# A minibinder for a winged helix-turn-helix regulator

The target is a winged helix-turn-helix transcriptional regulator from the Terrabacteria group, and the sequence shown may be only one domain of it. The site is an arginine-rich surface of helices, strands and loops.

Target sequence: MSNFSQRGPIRPPAAGQRGPARLASKHSSADESPGLLLWQVTNRWQAAQRAALKPFDLTHVQFVLLATLTWLGDGLITQKQLAQHSATDPMMTSQVLRTLEERGLICRGRHPTDARARTLSVTSSGAALANRAIVAVEGCDADFFKPLGHSSTQFTTQLRALRQHARRDERLPRHAAAAARSTAEGCDP

Starting binder, 63 residues: DRLEAFLDRLDEIANDEEAARALAAELEERGGPRLGEIVMKFLYEGYWEQEEFDEVADYLRRQ

Structure prediction before any mutation:
């Protein structure tokens, strides 16, 4: 009656390896570690997004920054605020923005009321590219997350909770609210 | 206005990291290492704190 112990869904591999090379994890396998799963899923997701973005000649980080600027739409966000909002490294952000500006997809401007600040704006070409690319990105997402089915809402909620816990200062800038006067046309090449 | 002209220059070199470093080195030599750091911060962040802005403005007024 007592059968063999009821083993969970995932167990350590059989002892095919000997010696001290065994990983001393609190998890019985990689499949039970949320951190390792997140690593694996993120890498596969990024590879899928890179493939989806290839027809647009955009890297994933180039798309994220371009799309974020297009989403915010006001031309008053600084490089620092963009990096904070996108959770991207400031030096990488600066390098990517230079590439986007050289391609005519964004431009820089002065903050209309704060001489201490420069703002970023998307050009009409940049907005057009972002709007074409987002279709491919969201199609890629729909396919990638399809196995979650009706649990997708809960997954999104859990992701927001993790982001909130990690976030330090992710408020929309006050400058963004004031810039509805569309400066994007003024910086269109 | 010297500050306006300086900000225009920063905008012209915003996507030229070599020119930006050259400008920062120039200001460091003429006004101290703090000014060089302030210039590089602006090129990476696009923003100055009030104290940093005032330091640049004061330097330019003395030129």
């Amino acid at each position: 009656m007592s059968n063999f112990s009821q083993r969970g869904p995932i167990r350590p591999p059989a002892a095919g390896q000997r010696g001290p090379a065994r990983l001393a994890s609190k998890h019985s396998s990689a499949d039970e570690s949320p951190g390792l799963l997140l690593w694996q899923v993120t890498n596969r997701w990024q590879a899928a997004q890179r493939a989806a973005l290839k027809p647009f000649d955009l890297t994933h980080v180039q798309f994220v920054l371009l799309a974020t600027l297009t989403w915010l739409g006001d031309g008053l966000i600084t490089q620092k605020q963009l990096a904070q909002h996108s959770a991207t490294d400031p030096m990488m952000t600066s390098q990517v923005l230079r590439t986007l500006e050289e391609r005519g997809l964004i431009c820089r401007g002065r903050h209309p009321t704060d001489a201490r600040a420069r703002t970023l704006s998307v050009t009409s070409s940049g907005a057009a590219l972002a709007n074409r690319a987002i279709v491919a990105v969201e199609g890629c997402d729909a396919d990638f997350f399809k196995p979650l089915g009706h649990s997708s809402t809960q997954f999104t909620t859990q992701l927001r909770a993790l982001r909130q816990h990690a976030r330090r200062d992710e408020r929309l800038p006050r400058h963004a609210a004031a810039a509805a006067r569309s400066t994007a046309e003024g910086c269109d090449p | 206005d010297r500050l306006e002209a300086f900000l225009d220059r920063l905008d012209e070199i915003a996507n030229d990291e070599e020119a930006a470093r050259a400008l920062a080195a120039e200001l460091e030599e003429r006004g101290g290492p703090r000014l060089g750091e302030i210039v590089m911060k602006f090129l990476y962040e696009g923003y100055w704190e009030q104290e940093e802005f005032d330091e640049v403005a004061d330097y330019l007024r003395r030129q």

All structures and outcomes here are computed, with binding judged from modelled complexes rather than measured.

Initially, the binder's helix 1 forms salt bridges with target R110 and R118, while helix 3 and the following loop hydrogen bond to Q79, K80, R116 and R118. Each variant is built on and compared with the template, the best design so far. Every residue named from position 78 upward is the target's, and lower numbers are the binder's.

## Helices 1 and 3

How does L10K, in helix 1, affect the starting design? The substitution is computed to be unfavorable, and the template stands. L10 only grazes target R118, yet with lysine no reliable pose is found. The leucine may support the binder's own fold, or a positive charge may sit poorly near the target's arginines.

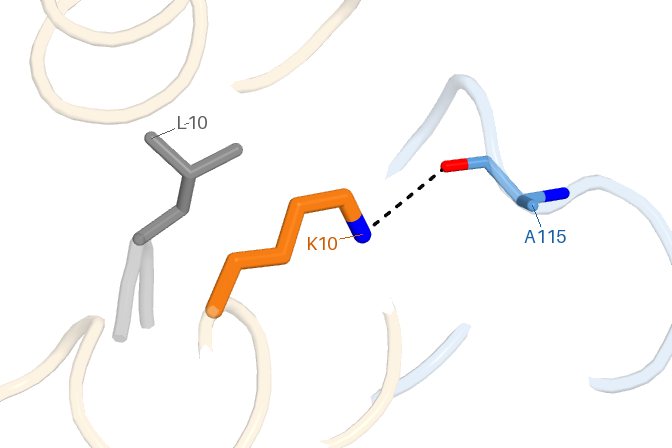
L10K beside target A115, with the old side chain gray, the new one orange and target residues blue. Each close-up shows one of several predicted models, with close polar atoms joined by dashes; only those that persist from model to model count as bonds in the text.

What follows from L43Y/Y44L, in helix 3? Predicted affinity is higher, and this variant becomes the template. L43 made only glancing contacts, whereas the tyrosine hydrogen bonds to target S94. L44 retains the backbone hydrogen bond to Q79 and adds packing against M91, a suitably nonpolar partner. These gains appear to outweigh the loss of binder E17's salt bridge with R98, though neither substitution can be credited alone.

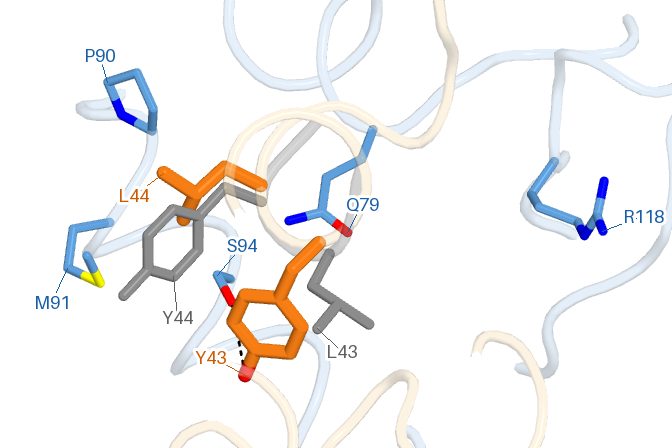
L43Y/Y44L with target Q79, P90, M91, S94 and R118.

## The loops and helix 4

What does N15W do in the loop after helix 1? It is computed to be strongly favorable and is carried forward. The asparagine lay against target R98, with a backbone hydrogen bond to it. Tryptophan hydrogen bonds to Q79 and nestles among S94, L97, R98, E101, I106, R108 and L120. Its broad ring probably suits this pocket of nonpolar residues and long charged side chains, whose stems are also nonpolar. Binder Y43 gains backbone hydrogen bonds to Q79 and S94 and packing on M91, while A14 loses its packing against R108.

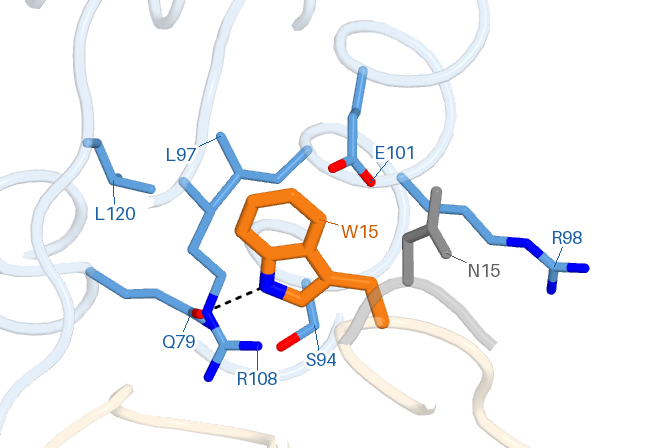
N15W with target Q79, S94, L97, R98, E101, R108 and L120.

How does F53Y fare in helix 4? Predicted affinity is about the same, so F53 stays. Both rings rest against target A115 and R116, and the added hydroxyl finds no new partner there.

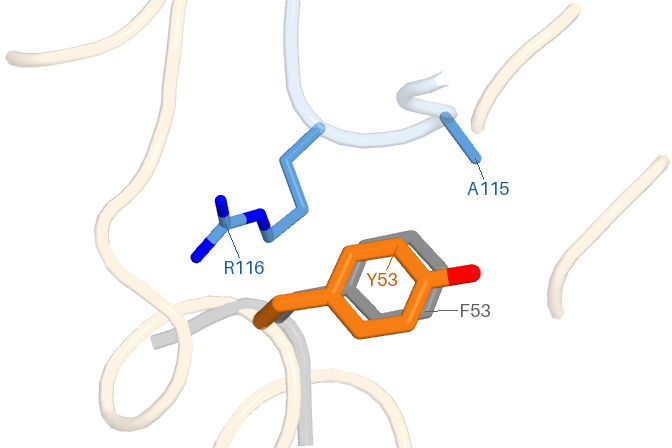
F53Y with target A115 and R116.

What about G46S, in the loop after helix 3? It is computed to be neutral and is not kept. Serine preserves glycine's backbone pairing with target R118, packs against that residue and adds hydrogen bonds to the backbones of Q79 and R118. Elsewhere, binder L10 gains a backbone hydrogen bond to R108, and D16 a salt bridge with R98. The contacts do not explain why these additions bring no benefit.

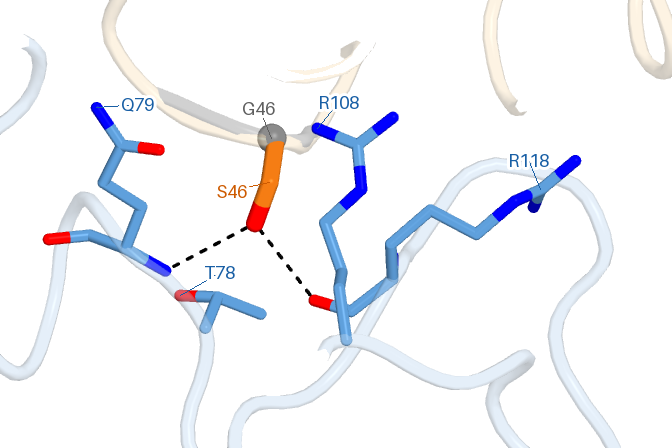
G46S with target T78, Q79, R108 and R118.

## Helices 1 and 3 and their adjoining loops

What happens with E4N/E45P, in helices 1 and 3 respectively? Predicted affinity is far lower, and the template is unchanged. E4 formed a salt bridge with target R110, while E45 packed against K80 and paired with its backbone. The variant has no reliable pose. Asparagine removes a charge, and proline lacks an amide hydrogen and can distort a helix, so either could contribute.

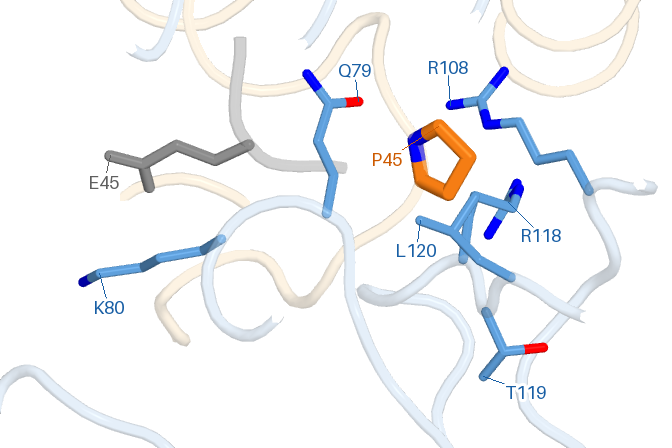
E45P, laid onto the template's pose, with target Q79, K80, R108, R118, T119 and L120.

Where does F42V/E45D, in helix 3, leave the design? The pair is computed to be strongly unfavorable and is dropped. F42 packed against target R118, but the smaller valine makes no lasting target contact. D45 keeps both contacts with K80 and adds backbone pairing with Q79. Binder Y43 trades its backbone hydrogen bonds and M91 packing for a single hydrogen bond to S94, while E17 gains packing on M91 and W48 on R116. Losing the aromatic ring is a plausible cause, though it is not tested alone.

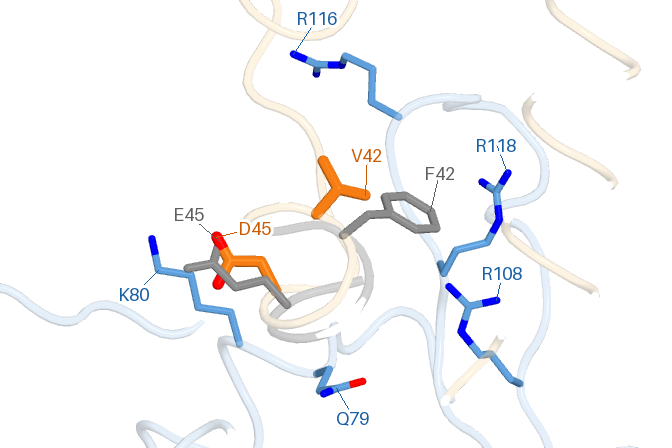
F42V/E45D with target Q79, K80, R108, R116 and R118.

What is the effect of A14Q, in the loop after helix 1? Predicted affinity hardly moves, and alanine stays. A14 brushes target R108, and the longer glutamine only skims R108 and E101, suggesting a position at the rim of the interface.

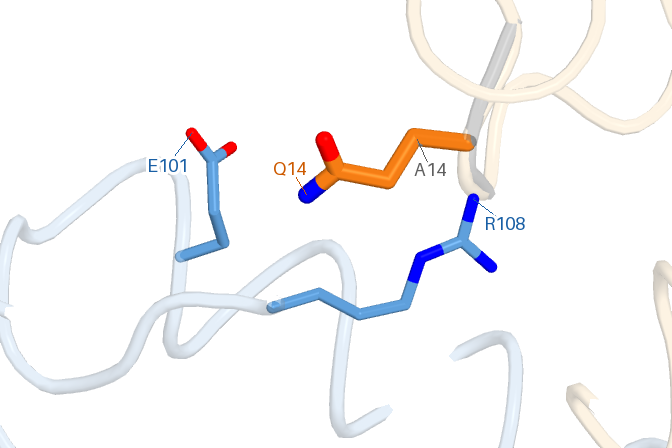
A14Q with target E101 and R108.

How does E4P/E49D, in helix 1 and the loop after helix 3, compare? It is computed to be neutral and is not adopted. P4 gives up the salt bridge with target R110, and either acid at position 49 only grazes R116. The E4 bridge thus looks dispensable, perhaps because binder D8 and D11 also engage R110 in the template. That points to E45P as the likelier problem in E4N/E45P.

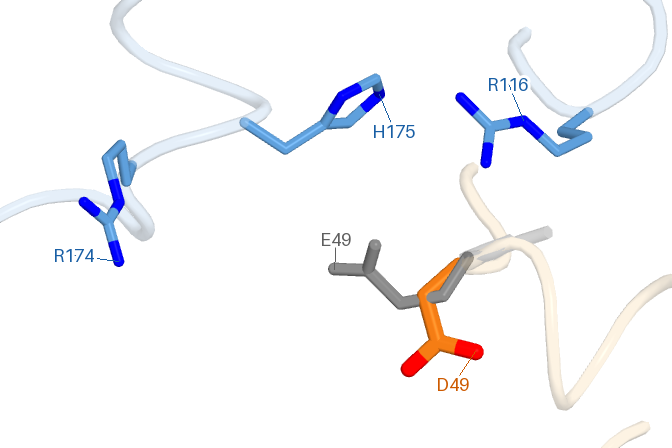
E49D with target R116, R174 and H175.

What comes of Y43W/E45S, in helix 3? Predicted affinity is lower, so the template holds. W43 repeats the tyrosine's backbone hydrogen bonds to target Q79 and S94 and its packing on M91 and S94. S45 still pairs with the backbone of K80 but no longer packs against it, and binder D16 gains a salt bridge with R98. Losing a longer, acidic side chain beside the lysine may be the cost, although the bulkier ring could also be responsible.

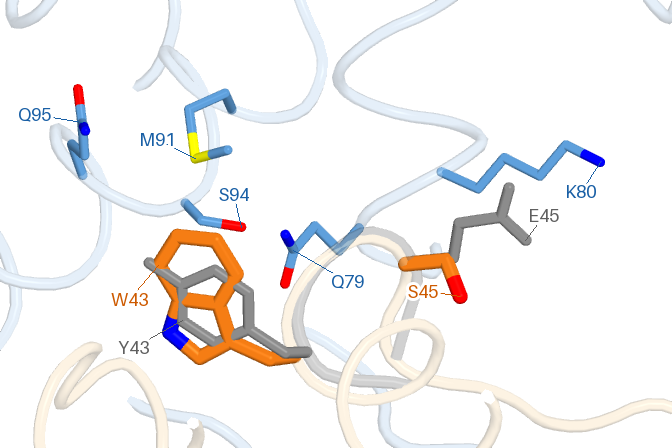
Y43W/E45S with target Q79, K80, M91, S94 and Q95.

## The loops and the amino-terminal end

What does D1S/W15N, at the chain's start and in the loop after helix 1, do? It is computed to be highly unfavorable and is set aside. Neither residue at position 1 holds a target contact. N15 hydrogen bonds to target R98, E101 and R108 but loses tryptophan's bond to Q79 and most of its packing, including L97, I106 and L120. Binder E4 loses its salt bridge, and Y43 its M91 packing and backbone bond to S94. Together with N15W, this suggests that polar bonds cannot substitute for filling the pocket.

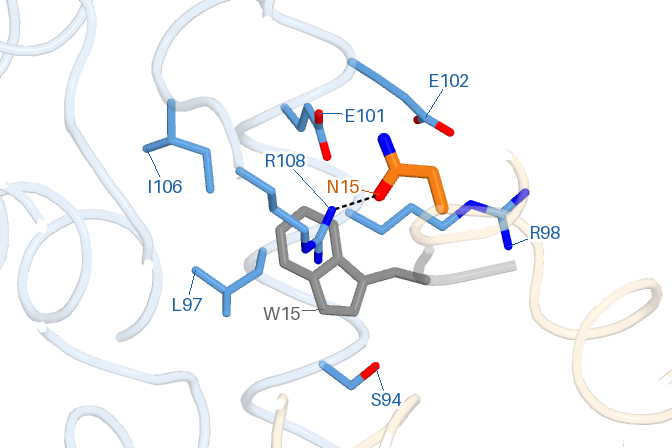
W15N with target S94, L97, R98, E101, E102, I106 and R108.

How does Y47E, in the loop after helix 3, turn out? Predicted affinity is higher, making this variant the template. The tyrosine packed only against target A117. Glutamate keeps that contact, adds packing on T78 and K80, hydrogen bonds to T78 and forms a salt bridge with R174. A carboxylate probably complements this polar, positive patch better than a ring does.

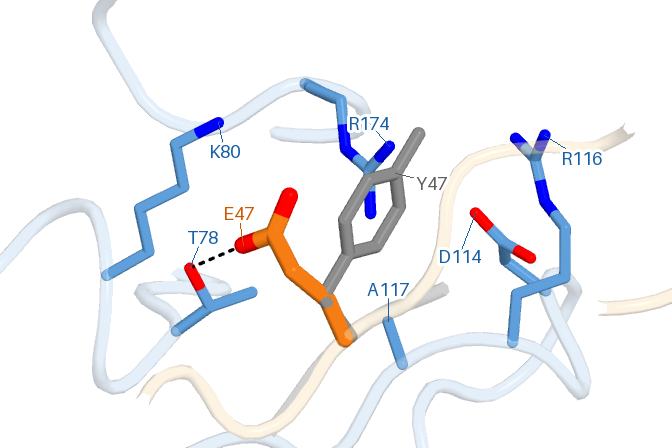
Y47E with target T78, K80, D114, R116, A117 and R174.

What does G46S do now that its neighbor is E47? It is again computed to be neutral, and glycine stays. Serine makes the same additional contacts with target Q79 and R118, and binder E45 gains backbone pairing with Q79. The backbone pairing with R118, which both residues provide, may be what matters here.

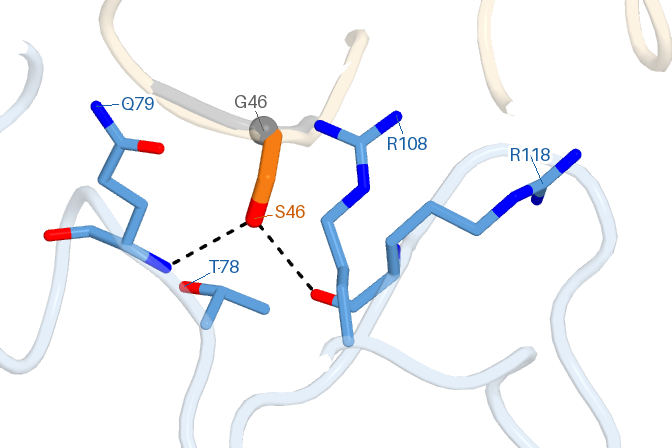
G46S on the E47 template, with target T78, Q79, R108 and R118.

What is the result of D16W, in the loop after helix 1? Predicted affinity is much lower, and the substitution is discarded. Both residues pack against target R98, but tryptophan removes a complementary charge. Neighboring W15 loses its packing on S94 and I106, and Y43 its packing on M91. New contacts from binder A14 to R108, Y43 to S94 and E45 to Q79 apparently do not compensate. The second large ring may nudge W15 out of its best fit.

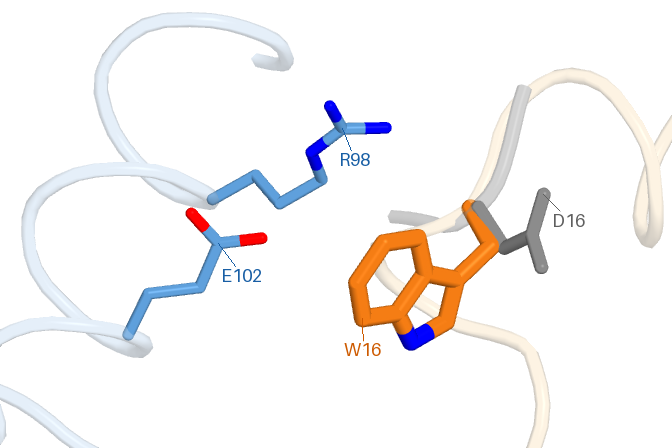
D16W with target R98 and E102.

How does L7W/W15M, in helix 1 and the following loop, perform? The pair is computed to be strongly unfavorable, leaving the template in place. Either residue at position 7 touches the target only lightly. M15 packs against target L97, R98 and R108 but loses the hydrogen bond to Q79 and the packing on S94, E101, I106 and L120. Binder A14 regains R108, while Y43 loses M91 and its backbone bond to S94, and L44 loses P90. A flexible nonpolar chain seems a poor replacement for the ring, though L7W may share responsibility.

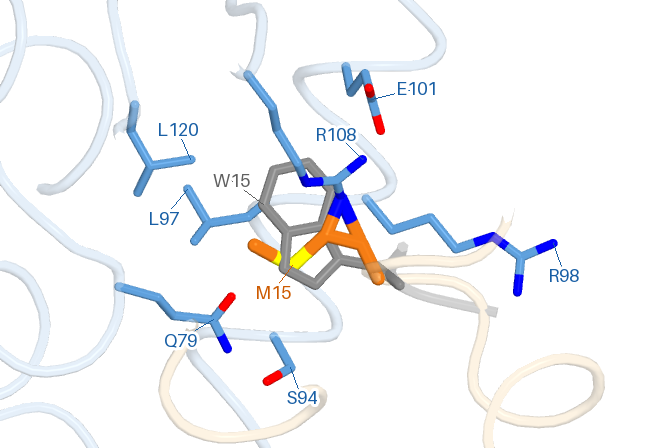
W15M with target Q79, S94, L97, R98, E101, R108 and L120.

## The whole interface

The best design carries N15W/L43Y/Y44L/Y47E. Its predicted affinity is far higher than that of the starting binder, and its interface is modelled with confidence.

Final binder: DRLEAFLDRLDEIAWDEEAARALAAELEERGGPRLGEIVMKFYLEGEWEQEEFDEVADYLRRQ

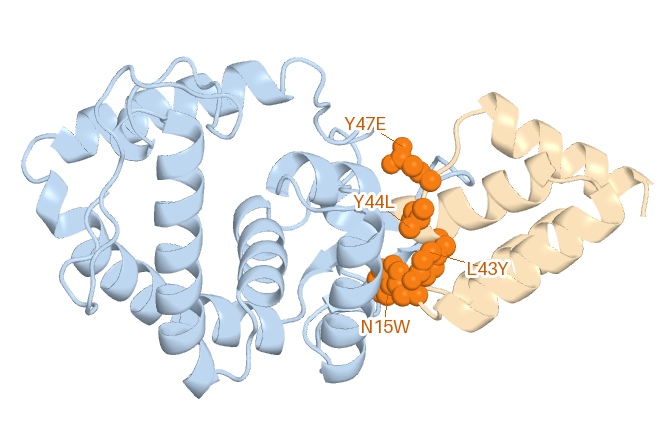
The final complex, with the target pale blue, the binder pale orange and side chains that differ from the start as orange spheres.

The predictions favor, above all, tryptophan at binder position 15, filling the target pocket around L97, I106 and L120 and hydrogen bonding to Q79. They also favor glutamate at 47, facing T78 and R174, and the combination of Y43 and L44 against P90, M91 and S94. Around these, the best model retains helix 1 acids toward R110 and R118, aromatic rings at 42 and 53 against R118 and R116, and backbone pairing from positions 45, 46 and 48 to K80, R118 and R116.

The predictions disfavor lysine at 10 and tryptophan in place of aspartate at 16. With less certainty, because they come from paired substitutions, they also disfavor smaller side chains at 15 and 42, proline at 45, and Y43W combined with E45S. Extra polar groups at 14, 46 and 53 bring no computed gain.